# Shaping a minibinder against an inovirus Gp2 family protein

The binder covered a largely helical surface on an inovirus Gp2 family protein from Pseudomonadaceae. One target helix offered mixed hydrophobic and acidic side chains, with a second helix and nearby loops completing the site. The structures and binding effects were all computed, not measured, and may be mistaken.

Target sequence: IYEHLERLHDVTIAAMARYPRVFAFRFDLHLPKGISMPAEAYTNEVVSRFNAAIKLMVRSARQSARAVNRYAPETDLYWMWTREEGDDSQHYHFVMLVNKDAFHTLGRFNSKRDNLYTRIARAWSGALRIPYGEYKGLVHVPTGAVYYLSREEDSELKEFFYRASYMCKARSKVFGHGFQVMNSSRFGRSL

Starting binder, 63 residues: MSKLAELLVEYLRLKIRRRGSDGSDEAVVRRLLRPNSPVSILAKRAGIDPAEFMRLLKEPPRR

Structure prediction before any mutation:
């Protein structure tokens, strides 16, 4: 889908123009299996709540970093998602891009300490209004899901776009449900 | 040519294709290459002359 591919480029170019070094990563968000959720969970309200929650958690993390070091780097969140319908519920494919100087890894998925992965998992559980850690498989990080995109070292750009563009190919499953199937952050005027 | 330069050319091609043809690919490119745009910032860092974009856009899409 050219619209989705154009949007992926918009978001990526905006992030790379903003930061000399970008950490890009992909993840999927799923609803719990084997239970019925309230009707609102099957709308896009849950992904809107996720975006609001993760934005606040990242802002809080950078405020804490500045409390220790006043020169600690800041970051905005650059993101794009697409929605696919599965057998029982929808799922979302995400691409997210941040200032690599602020976050350069997702962290350990089973860590007791806060890291970017645990923030994503908590934000999503909160968006679904379920207890953190009660359900498995809510956040999936695919193989080859992380990339460093630099203005000066561009070796990972081709692989990033190759993998991220897969989220743009789900158009054949989007008809007949009426929900918005794509959205993205809108930093800058990329026209 | 760098992968960043290839990305910028692909981006310009997508923008031209998505706007349809009101008869001015140059107008689309000129707007996207305005000073301090994201494309201009990255083009400067990649060492790409703006005139080169029009030549590169006439080549077949890469790989």

## The first binder helix and its neighbours

Step 1 combined Leu4Asp, Leu7Tyr, Leu14Ala and Glu59Ser. The leucines had covered target Asp154 and Leu157 (Leu4), Leu157 and Phe161 (Leu7), and Tyr2, Leu5 and His9 (Leu14); Glu59 had no lasting contact. Against the running best, still the starting design, the predicted outcome was a large loss. No reliable pose emerged, plausibly because three hydrophobic contacts were disturbed together.

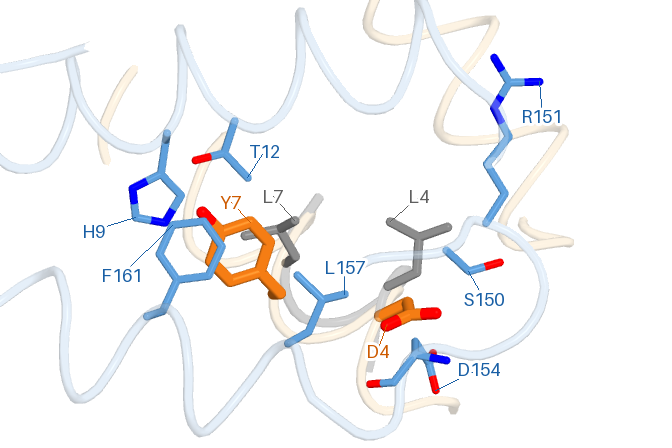
Leu7Tyr and Leu4Asp overlaid on the earlier pose near target Asp154, Leu157 and Phe161, with old side chains gray, new ones orange and target residues blue. In every panel, a dashed line is a polar contact in that particular model; the discussion ignores those that don't recur across predictions.

Step 2 tried Ser2Ile, Lys3Arg and Tyr11Thr. Ser2 had grazed target Asp154, Lys3 had hydrogen-bonded to Asp154 and Ser155, and Tyr11 had covered His9, Asp10 and Ile13. Predicted affinity trailed the running best. The binder's placement became uncertain; threonine may have been too short to replace the ring.

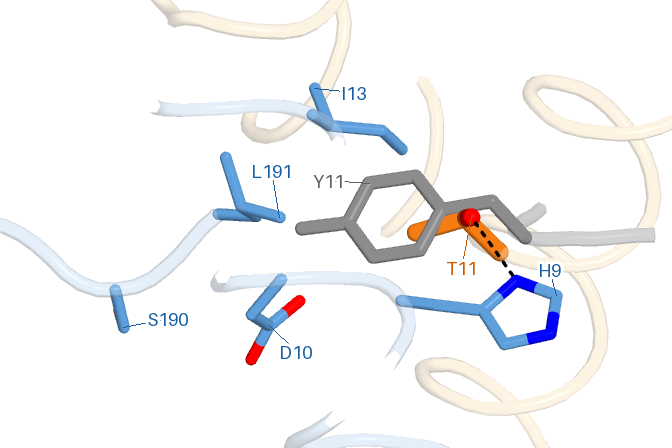
Tyr11Thr beside target His9, Asp10 and Ile13.

Step 3 brought Leu14Phe, Leu42Gln and Arg63Leu. Leu14 had met target Leu5 and its neighbours, Leu42 had rested on Ile13, Met16, Ala17 and Arg151, and Arg63 had been free. These edits pushed predicted binding sharply downward, leaving no dependable pose. Glutamine probably suited that greasy patch poorly, though phenylalanine could also have crowded its site.

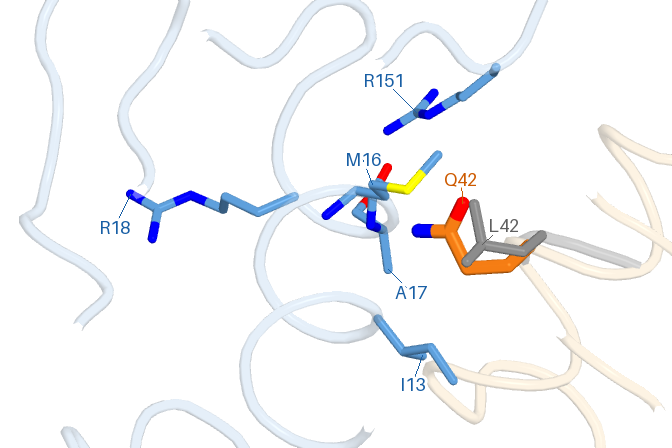
Leu42Gln overlaid on the earlier pose near target Ile13, Met16 and Ala17.

Step 4 made Lys3Ala, Leu32Glu and Pro50Val. Only Lys3 had engaged the target, at Asp154 and Ser155. Essentially no effect on affinity was expected, and the running best stayed. Ala3 kept the backbone hydrogen bond to target Asp154 and touched Leu157 and Lys158, suggesting that the lysine side chain was dispensable.

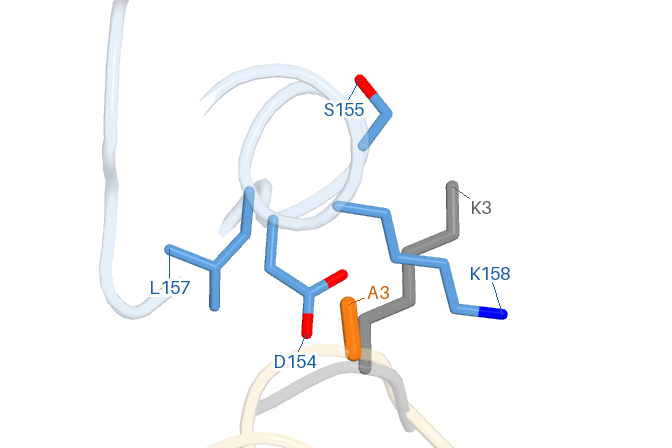
Lys3Ala beside target Asp154, Leu157 and Lys158.

Step 5 combined Leu7Phe, Glu10Ile and Arg18Asn. Leu7 had touched target Leu157 and Phe161, Glu10 had no steady partner, and Arg18 had formed a salt bridge with Glu6. This binder was predicted to underperform the running best. Phe7 additionally reached target His9, Thr12 and Ile13, and Ile10 brushed His9, but Asn18 offered Glu6 a neutral hydrogen bond. Losing the charge pair may have outweighed the extra packing.

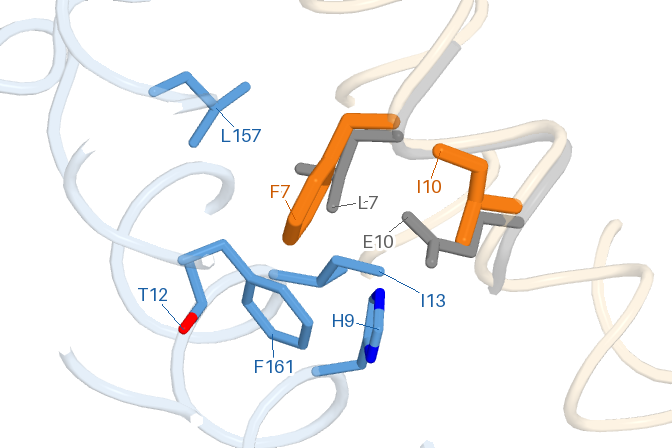
Leu7Phe and Glu10Ile near target His9, Ile13 and Phe161.

## Around target Ile13 and the chain ends

Step 6 tried Glu10Asp, Leu32Lys, Val39Pro and Pro50Val. Of the old residues, only Val39 had reached the target, grazing Ile13. The predicted outcome was a gain, and all four edits entered the running best. Lys32 lay against target Leu191 and hydrogen-bonded to its backbone, Pro39 settled on Ile13, Asp10 skimmed His9, and Val50 stayed clear. The first two contacts may have explained the gain, even as binder Tyr11 lost hold of target Asp10.

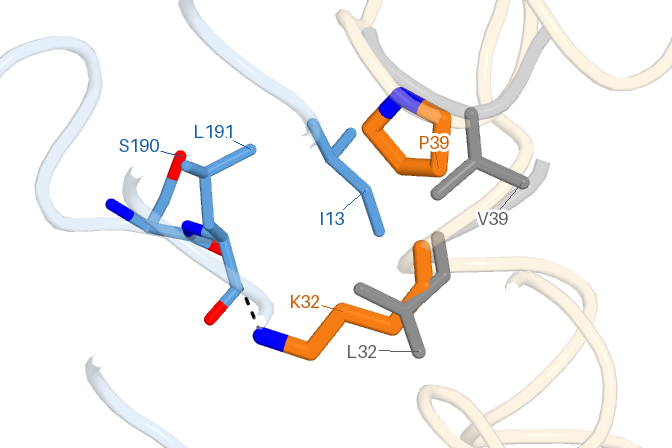
Leu32Lys and Val39Pro near target Ile13 and Leu191.

Step 7 brought Lys3Arg, Leu7Trp, Lys15Gln and Arg45Asp. Lys3 had adjoined target Asp154, and Leu7 had nestled among His9, Ile13, Leu157 and Phe161. Lys15 had paired with target Glu6 and Asp10, and Arg45 with Glu152. Modelled affinity fell far behind the running best, with no trustworthy pose. Broken salt bridges and an oversized tryptophan were both plausible causes.

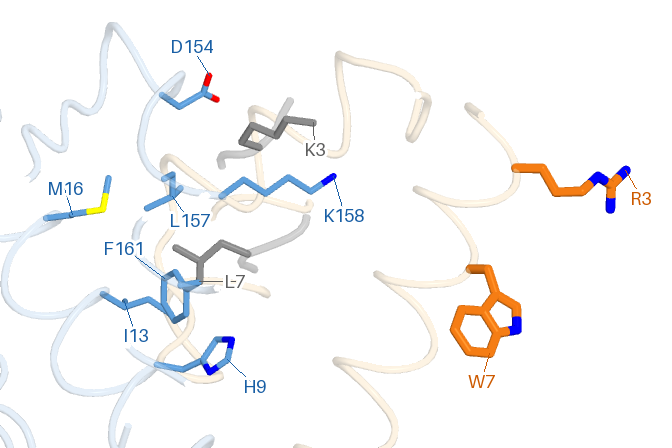
Leu7Trp and Lys3Arg overlaid on the earlier pose near target Asp154, Leu157 and Phe161.

Step 8 made Arg17Glu, Arg31Met and Pro39Ala. Arg17 had leaned on target Tyr2 and Pro39 on Ile13, while Arg31 had no regular contact. The edits nudged nothing in their favor overall: predicted binding went plainly downward. Glu17 and Ala39 only brushed those partners and Met31 stayed clear, so thinner packing was a likely cause.

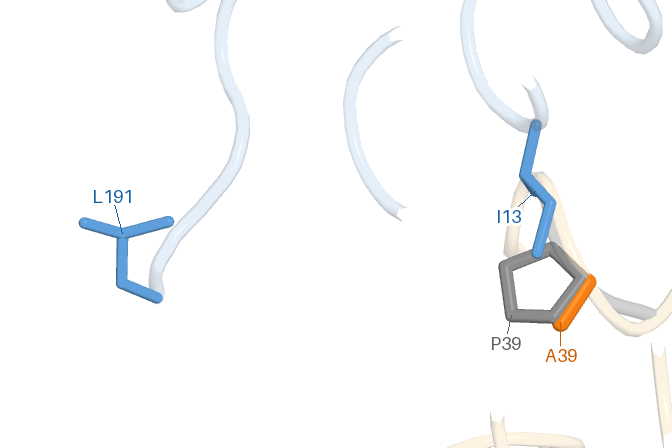
Pro39Ala near target Ile13 and Leu191.

## The target's long helix and the Asp154 loop

Step 9 combined Leu7Tyr, Lys15Leu, Arg17Ile and Arg34Asn. Leu7 had occupied the target's hydrophobic patch, Lys15 had bridged Glu6 and Asp10, Arg17 had touched Tyr2, and Arg34 had grazed Ser190. The expected effect on affinity was strongly detrimental. No convincing pose remained; leucine could not pair with the acids, and tyrosine may have been too bulky.

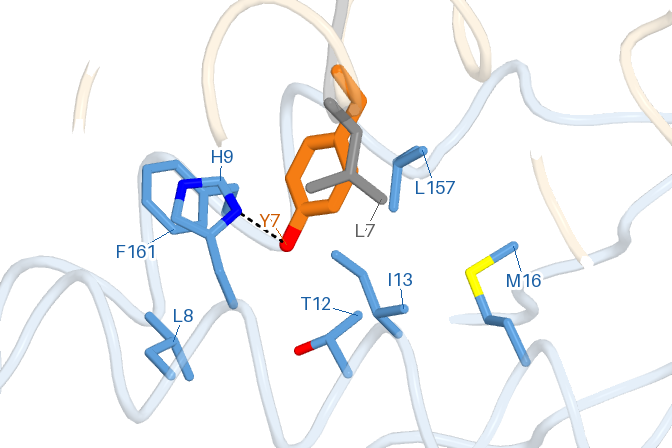
Leu7Tyr near target Ile13, Leu157 and Phe161.

Step 10 tried Lys3Glu, Leu4Met and Leu7Met. Lys3 and Leu4 had made backbone hydrogen bonds to target Asp154, and Leu7 had touched His9, Ile13, Leu157 and Phe161. This binder was predicted to outperform the running best and replaced it. Glu3 added hydrogen bonds to the backbone of target Leu157 and Lys158, probably capping the start of that helix, where exposed amides welcome a carboxylate. Met4 added packing on target Asp154 and Leu157, while Met7 exchanged His9 for Met16. Flexible methionines may have fitted more closely, but no edit was tested alone.

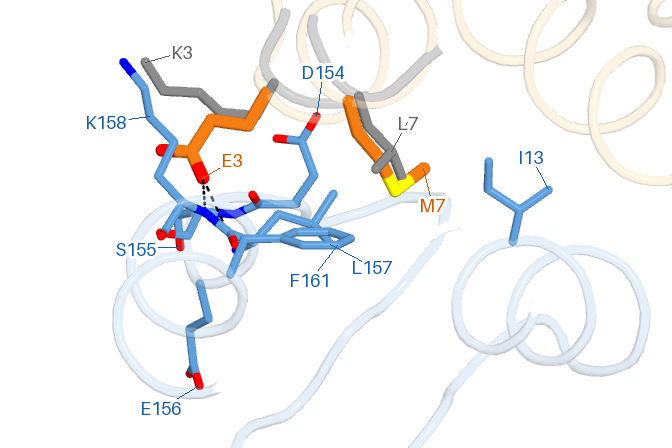
Lys3Glu and Leu7Met near target Ile13, Leu157, Lys158 and Phe161.

Step 11 brought Ser2Tyr, Glu6Ser, Leu14Tyr and Lys15Glu. Ser2 had skimmed target Asp154, binder Glu6 had paired with target Lys158, Leu14 had covered Tyr2, Leu5, Glu6 and His9, and Lys15 had bridged the two acids. The computed outcome was a heavy loss against the running best. The pose was unresolved, and Glu15 would likely have repelled those acids.

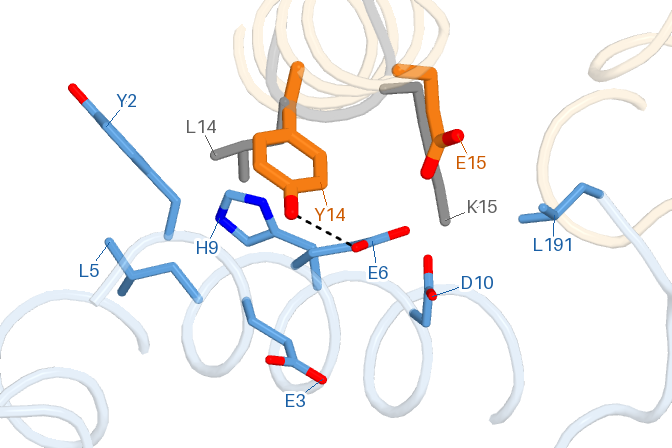
Leu14Tyr and Lys15Glu near target Leu5, Glu6, His9 and Asp10.

Step 12 made Leu8Lys, Leu14Arg, Lys15Gly and Leu42Lys. Leu8 and Leu42 had shared target Ile13, Leu14 had sat on Leu5, and Lys15 had held its salt bridges. Predicted affinity trailed the running best badly, without a credible pose. Three hydrophobic contacts had become charged, and glycine probably also loosened the helix.

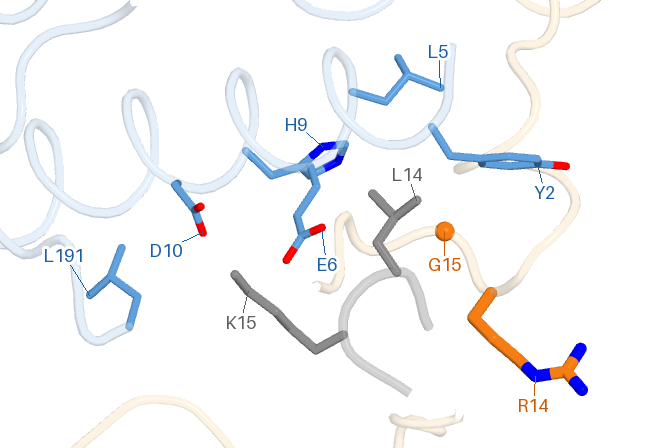
Leu14Arg and Lys15Gly overlaid on the earlier pose near target Leu5, Glu6 and Asp10.

## The hydrophobic patch and its rim

Step 13 combined Met4Ile, Leu8Phe and Arg17Val. Met4 had contacted target Asp154 and Leu157, Leu8 had touched Ile13, and Arg17 had met Tyr2. The edits drove predicted binding steeply downward. Ile4 additionally reached target Met16 and Arg151, and Val17 kept Tyr2, but Phe8 scarcely met Ile13. Binder Met7 and Pro38 also lost packing, hinting at a shifted fit, though the contacts hardly explained so large a drop.

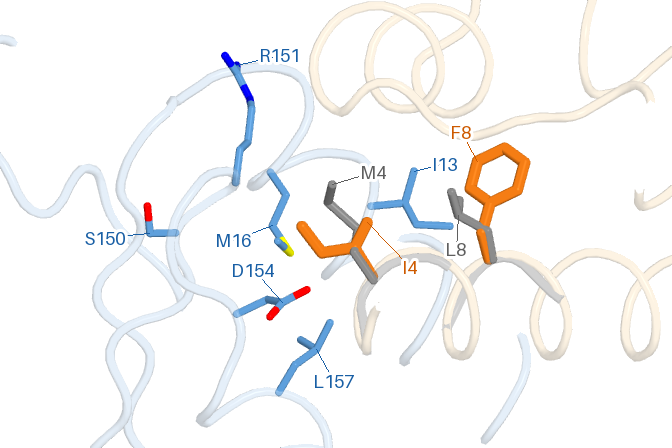
Met4Ile and Leu8Phe near target Ile13, Met16, Arg151 and Leu157.

Step 14 tried Met4Leu, Asp25Pro, Lys32Gln and Pro39Val. Met4 had hydrogen-bonded to target Asp154, Lys32 had held Leu191, Pro39 had rested on Ile13, and Asp25 had been free. The expected effect on affinity was detrimental. Leu4 touched target Arg151 and Leu157 but lacked the backbone bond, Gln32 let go of Leu191, and Val39 only grazed Ile13. Any of these could have contributed.

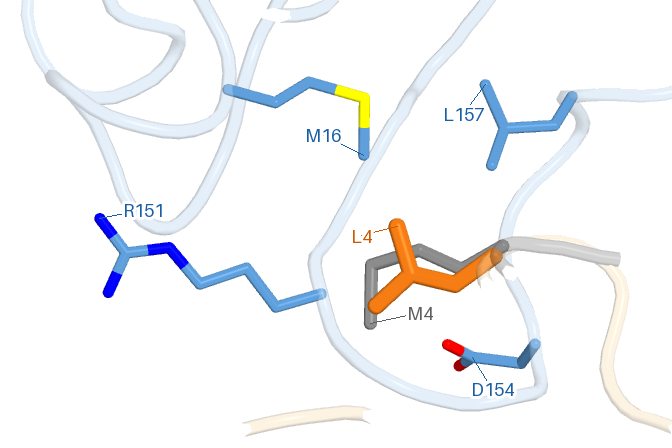
Met4Leu near target Arg151, Asp154 and Leu157.

Step 15 brought Arg18Val, Ile41Val and Arg45His. Arg18 had paired with target Glu6, Ile41 had touched Ala17, and Arg45 had lain against the like-charged Arg151. This binder was predicted to underperform the running best by a wide margin. It could not be placed reliably; as in step 5, the missing Arg18 salt bridge was a suspect.

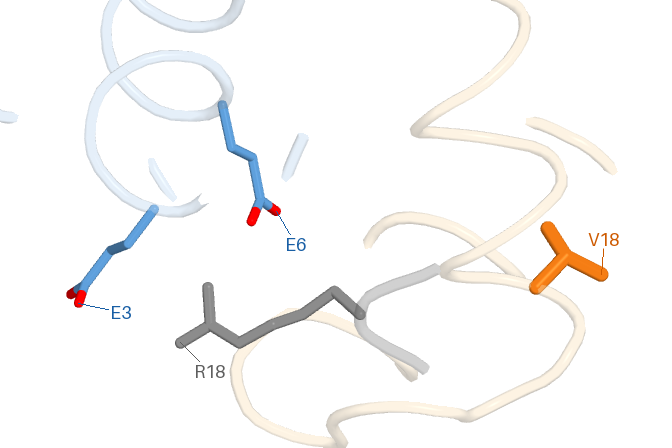
Arg18Val overlaid on the earlier pose near target Glu3 and Glu6.

Step 16 made Met4Leu, Met7Leu and Arg34Tyr. The methionines had together covered target Ile13, Met16, Asp154, Leu157 and Phe161, while Arg34 had brushed Ser190. The predicted outcome was a large loss, with no settled pose. Earlier designs had accommodated both leucines, so Tyr34 or the changed surroundings may have mattered; the contacts could not say.

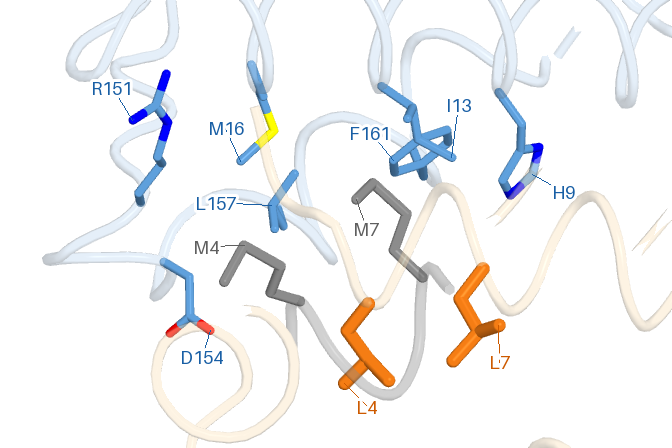
Met7Leu and Met4Leu overlaid on the earlier pose near target Met16, Leu157 and Phe161.

## The whole interface

The best design came from step 10 and carried Lys3Glu, Leu4Met, Leu7Met, Glu10Asp, Leu32Lys, Val39Pro and Pro50Val. It was predicted to bind far better than the start, with a confidently modelled interface.

Final binder: MSEMAEMLVDYLRLKIRRRGSDGSDEAVVRRKLRPNSPPSILAKRAGIDVAEFMRLLKEPPRR

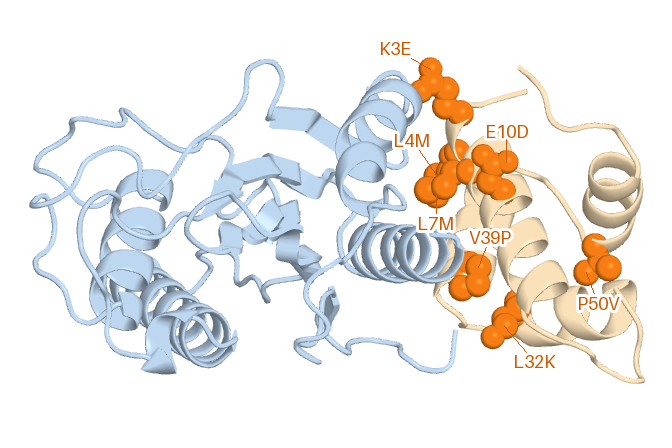
The final complex, with the target pale blue, the binder pale orange and side chains that differ from the start as orange spheres.

Because edits always came in groups, individual preferences remained inferences. The predictions favored moderately sized hydrophobic side chains over target Ile13, Met16, Leu157 and Phe161, supplied by binder Met4, Met7, Leu8, Pro39 and Leu42. Binder Tyr11 and Leu14 extended that cover toward target His9 and Leu5.

Around this core, they favored complementary polar groups: binder Lys15 and Arg18 facing the target's acidic Glu6 and Asp10, binder Glu3 and Glu6 by target Lys158, and binder Lys32 reaching target Leu191. They argued against aromatic replacements at binder positions 7, 8 and 14, charged or polar substitutes for the interface leucines, and removing the positive charge at position 15 or 18.